# Side-chain substitutions in a minibinder against endonuclease III

A phenylalanine closes one helix of endonuclease III from Synechocystis sp., just before the chain turns into a loop of glycine, isoleucine and leucine. This DNA repair enzyme is the target of a 71-residue helical minibinder.

Target sequence: MSSLLRKMASKKQRATEILLILKKLYPGATCSLDYQTPVQLLVATILSAQCTDERVNKVTPALFQRYPDANALAYGDRQEIEELIHSTGFFRNKAKNIQGACRKIVEEFDGEVPQRMEELLTLPGVARKTANVVLAHAFGILAGVTVDTHVKRLSQRLGLTKATDPIRIERDLMKLIPQPDWENFSIHIIYHGRAVCAARKPLCGECQLAHLCPSAQAS

Starting binder sequence: MSEREKERALRALFRERKEFQRQFPAAFEAGKAAFYARHGEGRPEEAKRQFNQRLFQQAQAIQRKIEAVEQ

Folding the sequences together gives this model.
């Protein structure tokens, strides 16, 4: 058996053990974005680009009170939407994408957020990461492993992938993680990335994954 | 299961999922109320996390039934 095949078997077992540990550490872990409808989740996920979920959640109550559904957002006042979302950054492009996505939902999907990856990817401002979040948390459809900055960083540090491209990272993780656990893996990795395995000065001395981590630093 | 039986079962499950999604606003308010009844006036963030976790688990349960029929 080649060294690569043994490393893949070892990675798969390590990935399973990592997820079991993370589920114990973060038993209530879930999507951090506030939403009450699939449209609201889609909009919140668009707003989360290069923005913290905490910042998005401070913005969305006023936004959704004023614009509660796809029709309201699609034909709403662009400048008012921009003002409501201003603090999330990139707000002109985000407002344009929100209105464009909602117009397409109203005009092409009967006012309902589409439930197929290919359809979601036609919406302005919706990349694969956004589509996976919406499919998983609004519809229970597990089409892939959500790859954000935390999942990229931790999957690389944990030696689960050597890839740097999010699409290739997702493919590598889908081979290691059983399909029912794809979104749970993403969510729990994100929680750990926020709590312990930061981009700068990760807390490896406090990390309960350190014994499974090739990147673990003595601290 | 025959192809006709599969089609019938899938239509029923798709209706179930659509009805579940239509109830999102009511389910959120009911989940908040239940959380506050169990825990008193608690943290809104915790009620929200419990509700979102329940939404995710329920959506997955319906989807697993769909996938089982499609096998």
């Amino acid at each position: 058996m080649s060294s690569l095949l043994r490393k893949m078997a070892s990675k798969k077992q390590r990935a399973t053990e990592i997820l079991l540990i993370l589920k114990k550490l973060y038993p209530g872990a879930t999507c951090s974005l506030d939403y009450q409808t699939p449209v609201q989740l889609l909009v919140a996920t668009i707003l989360s680009a290069q923005c913290t979920d905490e910042r998005v959640n401070k913005v969305t109550p006023a936004l959704f009170q004023r614009y509660p559904d796809a029709n309201a957002l699609a034909y709403g006042d662009r400048q008012e939407i921009e003002e409501l979302i201003h603090s999330t950054g990139f707000f002109r492009n985000k407002a344009k994408n929100i209105q464009g996505a909602c117009r397409k939902i109203v005009e092409e999907f009967d006012g309902e957020v589409p439930q197929r990856m290919e359809e979601l990817l036609t919406l302005p401002g919706v990349a694969r990461k956004t589509a996976n979040v919406v499919l998983a948390h609004a519809f229970g459809i597990l089409a892939g492993v959500t790859v954000d900055t935390h999942v990229k960083r931790l999957s690389q540090r944990l030696g689960l992938t050597k890839a740097t491209d999010p699409i290739r990272i997702e493919r590598d993780l889908m081979k290691l993680i059983p399909q029912p656990d794809w979104e749970n893996f993403s969510i729990h990795i994100i929680y750990h990335g926020r709590a312990v395995c930061a981009a700068r000065k990760p807390l490896c001395g406090e990390c309960q994954l350190a014994h499974l981590c090739p990147s673990a630093q003595a601290s | 299961m025959s192809e006709r039986e599969k089609e019938r079962a899938l239509r029923a499950l798709f209706r179930e999922r659509k009805e579940f999604q239509r109830q999102f606003p009511a389910a959120f308010e009911a989940g908040k109320a239940a959380f506050y009844a169990r825990h008193g006036e608690g943290r809104p963030e915790e009620a929200k996390r419990q509700f979102n976790q329940r939404l995710f688990q329920q959506a997955q349960a319906i989807q697993r039934k769909i996938e089982a029929v499609e096998q």

Every structure and binding outcome here is computed, and none comes from an experiment. Each variant is made from the best design so far, called the template, and compared with it. The first template is the starting binder, which has no reliable predicted position on the target. All substitutions are in the binder.

## Variant 1: p.Gln53Ser and p.Gln63Trp

Together, p.Gln53Ser and p.Gln63Trp leave predicted binding as poor as before. Both lie in helix 2, where one shortens a polar side chain and the other adds a bulky aromatic ring. Neither the template nor the variant docks convincingly, so there are no contacts to compare, and the pair is dropped.

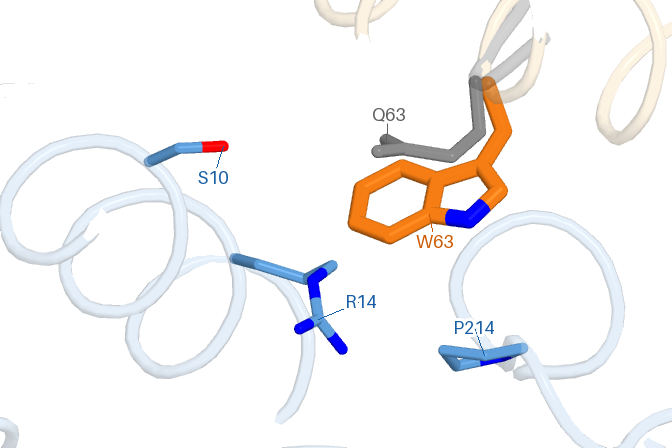
The p.Gln63Trp site, with the old binder laid onto the new pose, showing the old side chain in gray, the new one in orange and target Ser10, Arg14 and Pro214 in blue. Here and below, any dashes link polar atoms that lie close in one sampled model; the description keeps to bonds found in a majority of the models.

## Variant 2: p.Arg17Pro, p.Phe24Gly and p.Phe56Leu

With p.Arg17Pro, p.Phe24Gly and p.Phe56Leu, predicted binding remains equally poor. Helix 1 receives proline and glycine, both generally unfavorable in a helix, while helix 2 trades an aromatic ring for a branched aliphatic group. The binder's placement is still uncertain, so contacts offer no explanation. The starting binder remains the template.

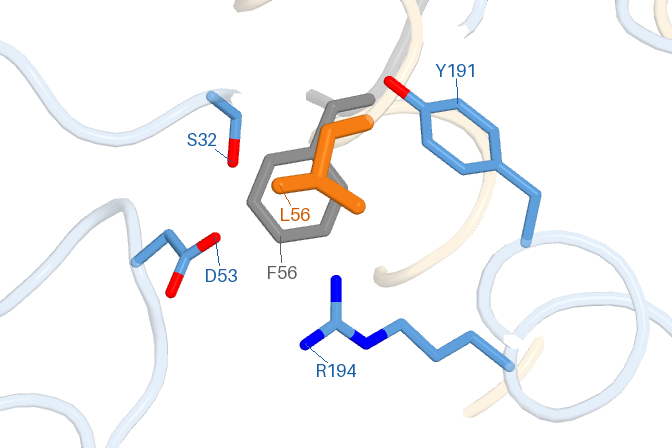
The p.Phe56Leu site with target Ser32, Asp53, Tyr191 and Arg194, the old binder superimposed on the new pose.

## Variant 3: p.Phe24Met and p.Ala59Asn

The combination of p.Phe24Met and p.Ala59Asn is predicted to boost binding. Unlike the template, this variant settles into a defined position. In helix 1, binder Met24 lies against target loop residues Tyr35 and Gln36. In helix 2, binder Asn59 hydrogen bonds to the backbone of target His137 and Ala138 and rests against Phe139, the target's helix-closing phenylalanine.

Backbone carbonyls at the end of a helix often lack partners, and an asparagine amide can supply hydrogen bonds that an alanine methyl cannot. Flexible methionine may also fit the loop more easily than a rigid ring. Neither substitution is tested alone, and both pass into the new template.

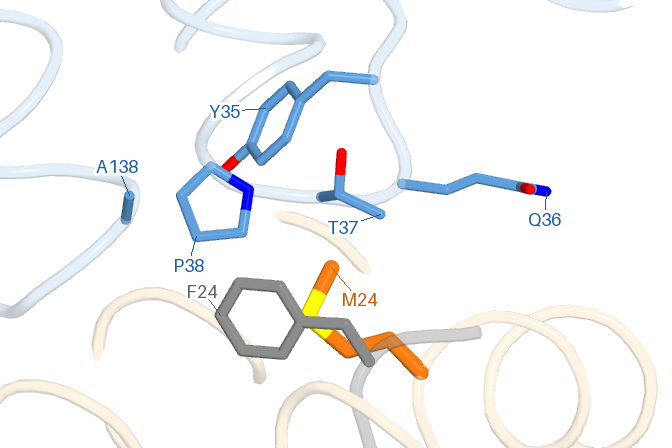
The p.Phe24Met site beside target Tyr35, Gln36, Thr37, Pro38 and Ala138.

## Variant 4: p.Met24Arg, p.Arg49Gln and p.Gln60Val

Introducing p.Met24Arg, p.Arg49Gln and p.Gln60Val boosts predicted binding. Binder Arg24 keeps methionine's contacts with target Tyr35 and Gln36 and adds a hydrogen bond to the Tyr35 backbone. In helix 2, binder Gln49 meets target Gly28 as well as Thr30, which the arginine already touched. Binder Val60 retains glutamine's contact with target Gly140 and also reaches Leu142.

Arginine offers a long aliphatic stem with a hydrogen-bonding tip, and valine is a natural nonpolar neighbor for leucine. Any of the three substitutions could account for the gain, and all are carried forward.

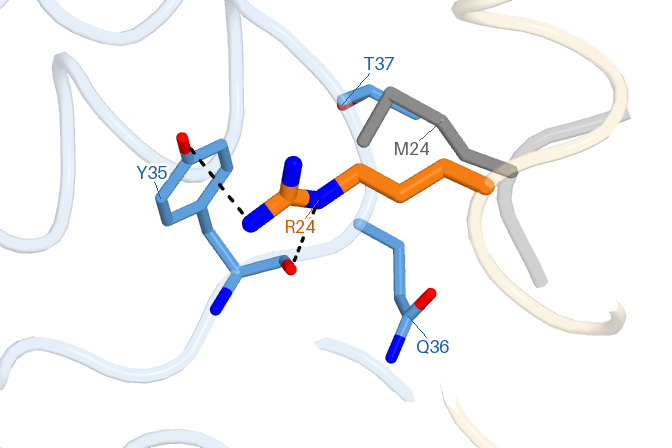
The p.Met24Arg site beside target Tyr35, Gln36 and Thr37.

## Variant 5: p.Arg24Leu, p.Gln63Ser and p.Arg64Trp

The set p.Arg24Leu, p.Gln63Ser and p.Arg64Trp is predicted to diminish binding sharply. In the template, binder Arg24 bonds to the backbone of target Tyr35, binder Gln63 covers target Gly140 and Ile141, and binder Arg64 grazes target Pro180. The variant has no dependable placement.

Leucine cannot replace arginine's hydrogen bond, serine has less reach than glutamine, and tryptophan adds bulk at the rim of the interface. These possible causes cannot be separated, and variant 4 stays as the template.

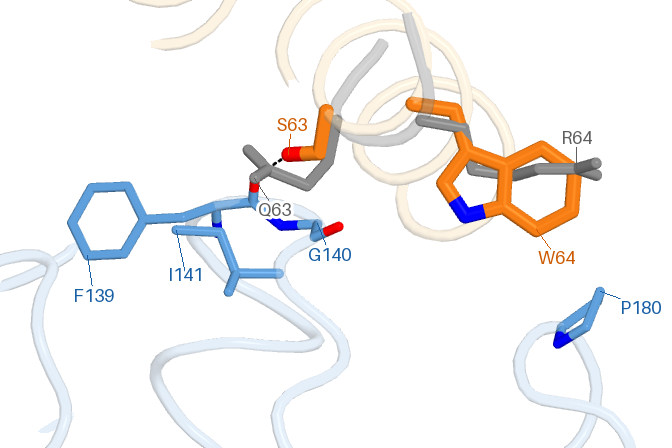
The p.Gln63Ser and p.Arg64Trp sites with target Phe139, Gly140, Ile141 and Pro180.

## Variant 6: p.Gln53Arg

On its own, p.Gln53Arg leaves predicted binding essentially unchanged. Like glutamine, arginine hydrogen bonds to the backbone of target Pro27 and Ala29 and lies along Gly28 and Thr30 in the same loop. Both side chains are long hydrogen bond donors, which may make them interchangeable here.

Elsewhere, binder Glu29 gains a hydrogen bond to target Gln36, and binder Lys48 gains one to the backbone of target Ser32. Meanwhile, binder Arg17 loses its hold on target Phe139, and binder Lys18 loses its salt bridge with target Glu112. These shifts may offset one another. The template keeps glutamine.

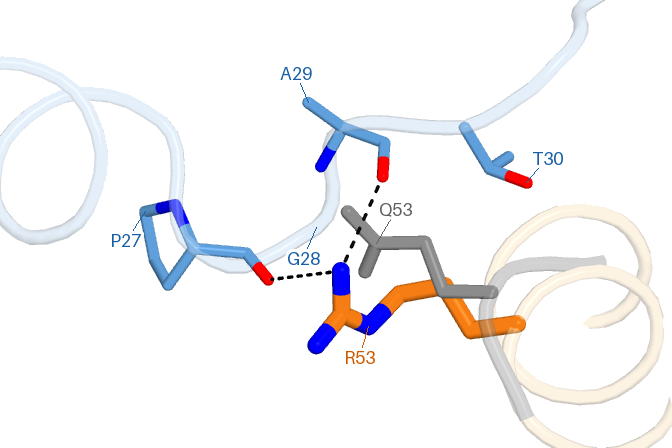
The p.Gln53Arg site along target Pro27, Gly28, Ala29 and Thr30.

## Variant 7: p.Pro25Ala and p.Val60Ala

Pairing p.Pro25Ala with p.Val60Ala greatly diminishes predicted binding. In the template, binder Pro25 in helix 1 sits against target Gln36, and binder Val60 against target Gly140 and Leu142. With both replaced, the binder can no longer be placed with confidence.

Alanine usually favors helices, but its methyl group may be too small to preserve these contacts. Removing proline could also alter a helix shape that suits the target. Either substitution may be responsible, and neither is kept.

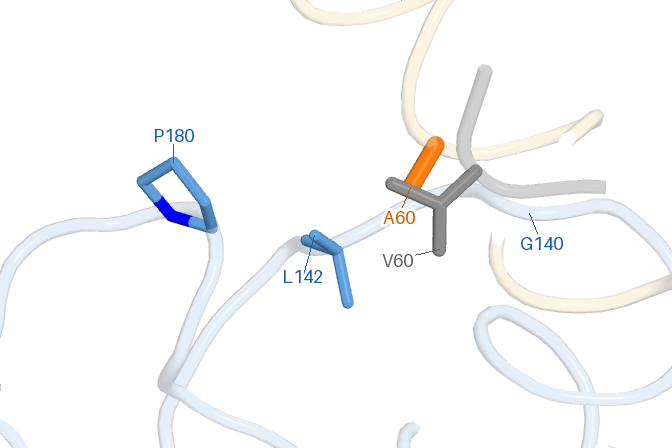
The p.Val60Ala site with target Gly140, Leu142 and Pro180.

## Variant 8: p.Arg17Met, p.Arg24Trp and p.Arg64Met

Taken together, p.Arg17Met, p.Arg24Trp and p.Arg64Met are expected to diminish binding severely. In the template, binder Arg17 in helix 1 hydrogen bonds to target Gln115 and to the backbone of target Phe139, against which it also leans. Binder Arg24 engages target Tyr35 and Gln36, while binder Arg64 only skims target Pro180. The variant lacks a credible docked arrangement.

Losing the guanidinium groups at binder positions 17 and 24 is a plausible cause, although no substitution is isolated. The template retains all three arginines.

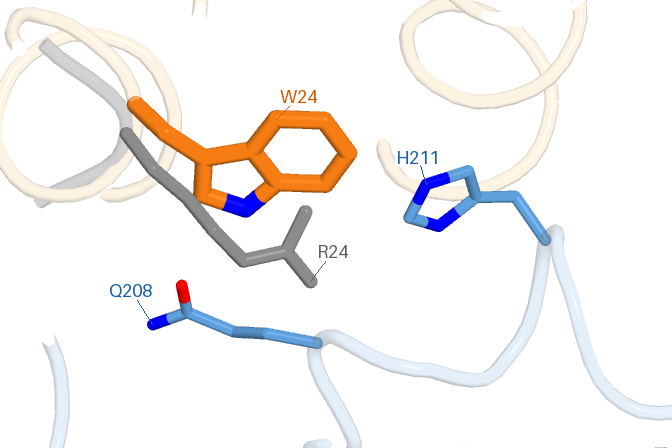
The p.Arg24Trp site with target Gln208 and His211, the old binder overlaid on the new pose.

## Variant 9: p.Leu55Tyr

The single substitution p.Leu55Tyr is predicted to boost binding strongly. Leucine at this helix 2 position has no persistent contact with the target, and tyrosine only brushes target Tyr35 and His137. Binder Asn59 gains a contact with target Gly140, while binder Arg24 loses one with target Gln36.

Such small changes do not explain so large a gain. One possibility is that a position at the edge of the interface suits a partly polar side chain better than a wholly nonpolar one. This variant becomes the template.

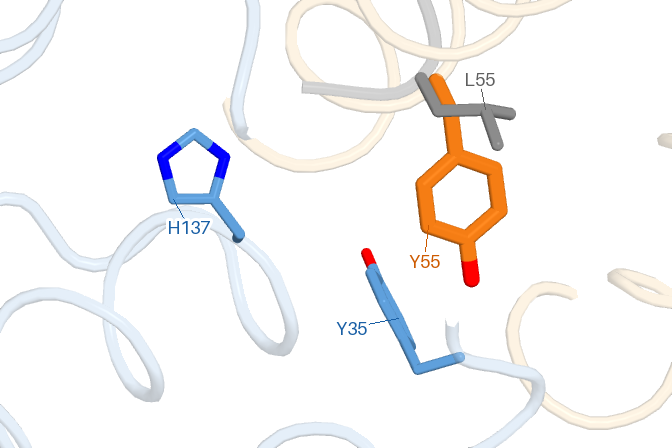
The p.Leu55Tyr site near target Tyr35 and His137.

## Variant 10: p.Gln21Val

With p.Gln21Val in helix 1, modelled binding receives a boost. Glutamine hydrogen bonds to the backbone of target Ala138 and touches target Phe139. Valine gives up the bond but nestles against both Pro38 and Phe139 of the target. Binder Arg17 also gains contact with target Ile141, while binder Asn59 loses its bond to the backbone of target His137.

The proline and phenylalanine rings present a nonpolar surface, where a compact hydrophobic side chain appears to be worth more than the lost hydrogen bonds. Valine joins the template.

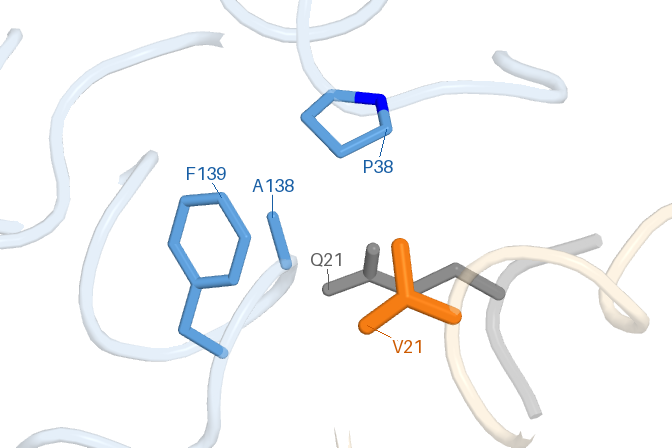
The p.Gln21Val site with target Pro38, Ala138 and Phe139.

## Variant 11: p.Tyr55Arg

After p.Tyr55Arg, predicted binding holds about level. Tyrosine's faint contacts with target Tyr35, His137 and Ala138 disappear, and arginine makes no lasting ones, although binder Asn59 recovers its bond to the target His137 backbone.

This suggests that the gain in variant 9 does not depend on the aromatic ring, and that replacing leucine with something more polar may matter more. Tyrosine stays in the template.

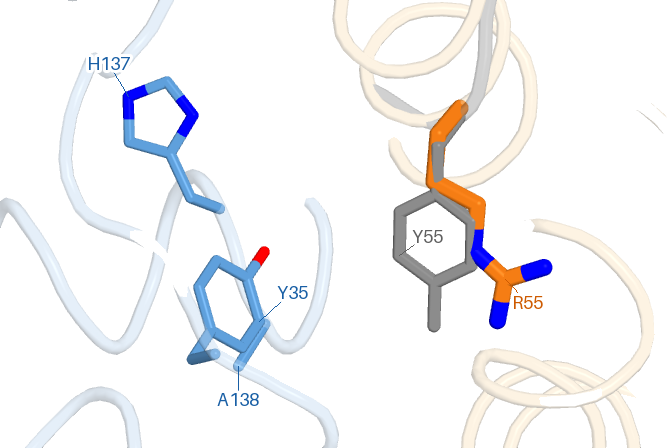
The p.Tyr55Arg site near target Tyr35, His137 and Ala138.

## Variant 12: p.Val60Leu

The substitution p.Val60Leu makes no appreciable difference to predicted binding. Leucine contacts target Gly140 and Leu142, just as valine does. In addition, binder Lys48 meets target Asp34, and binder Asn59 bonds to the target His137 backbone. This patch of loop seems to accept either branched hydrophobic side chain, and valine is retained.

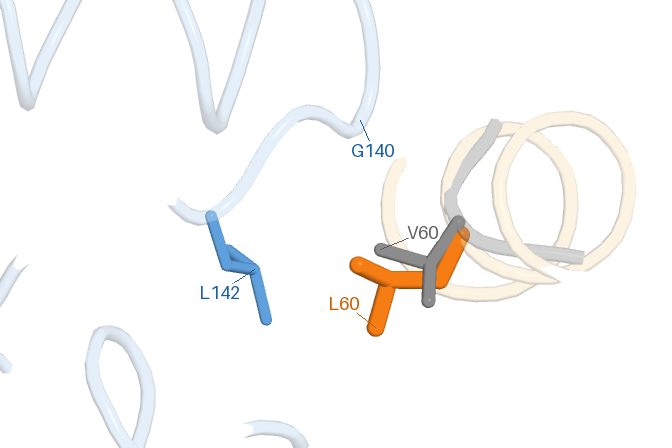
The p.Val60Leu site beside target Gly140 and Leu142.

## Variant 13: p.Gln53Tyr

For p.Gln53Tyr, the predicted effect on binding is roughly neutral. Tyrosine keeps the contacts with target Gly28 and Thr30 but lacks glutamine's hydrogen bonds to the backbone of target Pro27 and Ala29. Binder Lys48 gains contact with target Asp34.

Glycine leaves the target backbone accessible, and a flat ring lying over it may make up for the missing bonds. The template is unchanged.

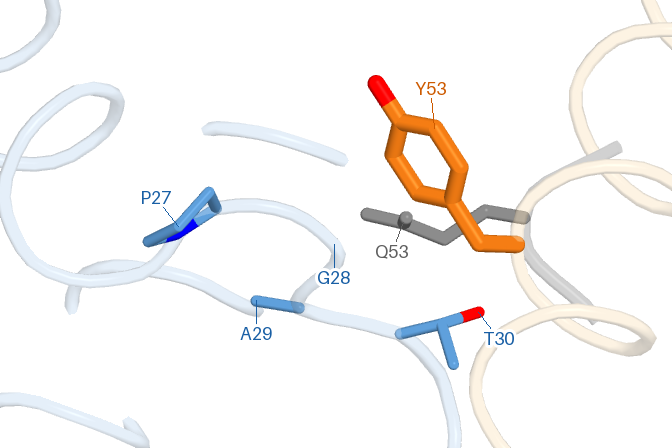
The p.Gln53Tyr site along target Pro27, Gly28, Ala29 and Thr30.

## Variant 14: p.Phe56Ser

In helix 2, p.Phe56Ser is predicted to diminish binding. The phenylalanine ring fits among target Ala136, His137, Leu142 and Glu183, whereas serine makes no consistent contact. Binder Gln53 also loses its bond to the target Ala29 backbone, and binder Val60 parts from target Gly140, although binder Asn59 regains its bond to the target His137 backbone.

A small polar side chain probably leaves this surface uncovered and loosens the neighboring contacts. The template keeps phenylalanine.

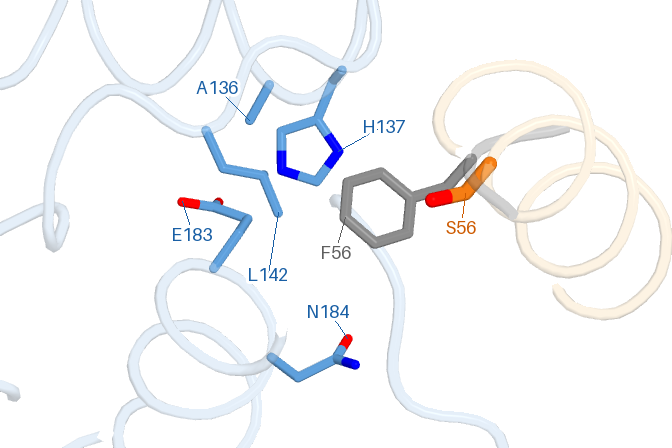
The p.Phe56Ser site with target Ala136, His137, Leu142, Glu183 and Asn184.

## Variant 15: p.Ala12Gln

Making p.Ala12Gln in helix 1 leaves expected binding much as it is. Neither side chain has a sustained contact with the target, and both suit a helix, which probably explains the tolerance. Alanine remains in the template.

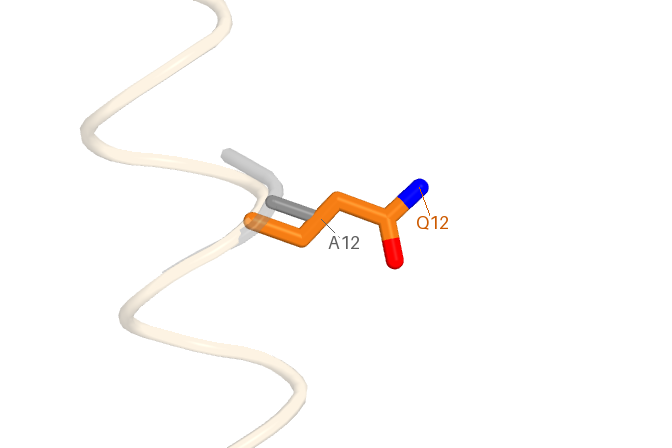
The p.Ala12Gln site, with no target residue near enough to be drawn.

## Variant 16: p.Gln53Thr and p.Gln63Tyr

Combining p.Gln53Thr and p.Gln63Tyr diminishes predicted binding. Binder Thr53 loses glutamine's bonds to the backbone of target Pro27 and Ala29 and its contact with Gly28, and it only just reaches target Thr30. Binder Tyr63 preserves the contacts with target Gly140 and Ile141, but binder Arg17 no longer touches that isoleucine.

Since tyrosine is tolerated at binder position 53 without those bonds, threonine's short reach is a likelier problem than the lost bonds alone. An effect of binder Tyr63 cannot be excluded, and neither substitution is adopted.

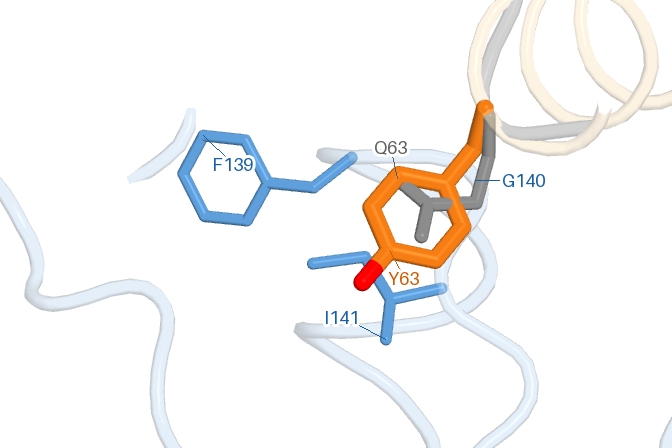
The p.Gln63Tyr site beside target Phe139, Gly140 and Ile141.

## What the predictions favor

Variant 10 is the best design overall, with predicted binding far above that of the starting binder. Relative to the start, it carries p.Gln21Val, p.Phe24Arg, p.Arg49Gln, p.Leu55Tyr, p.Ala59Asn and p.Gln60Val, and its interface is modelled with confidence.

Final binder sequence: MSEREKERALRALFRERKEFVRQRPAAFEAGKAAFYARHGEGRPEEAKQQFNQRYFQQNVAIQRKIEAVEQ

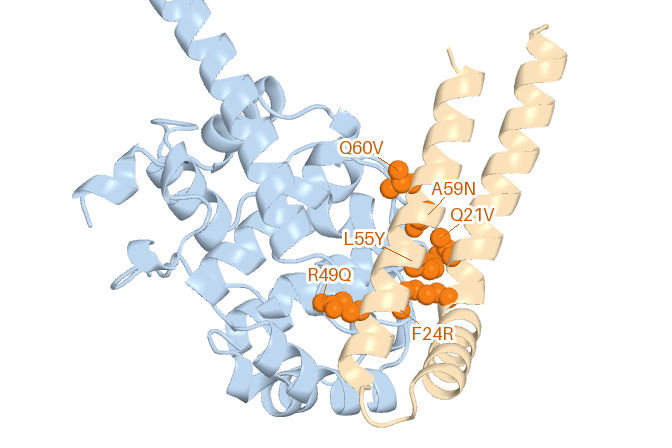
The whole final complex, with the target in pale blue, the binder in pale orange and side chains that differ from the start as orange spheres.

Around target Phe139 and Leu142, the predictions favor nonpolar binder side chains: a compact valine at position 21, phenylalanine at 56, and valine or leucine at 60. Hydrogen bond donors surround this center and reach the target backbone, with binder Arg17 at target Phe139, binder Arg24 at target Tyr35 and binder Asn59 at target Ala138. Support for these three donors comes only from combined substitutions.

Along the target loop from Pro27 to Cys31, binder Gln49 and Asn52 add contacts, and binder position 53 appears to need reach, which glutamine, arginine and tyrosine all provide. Binder Pro25 and Gln63 extend the contact surface, while salt bridges join binder Lys18 to target Glu112 and binder Lys48 to target Asp34. At binder position 55, tyrosine or arginine is favored over leucine, for reasons the contacts leave open.

The predictions argue against a small polar residue at binder position 56. With less certainty about the individual causes, they also disfavor shortening the side chains at 53, 60 and 63, removing the proline at 25, and replacing the arginines at 17 and 24 with hydrophobic residues.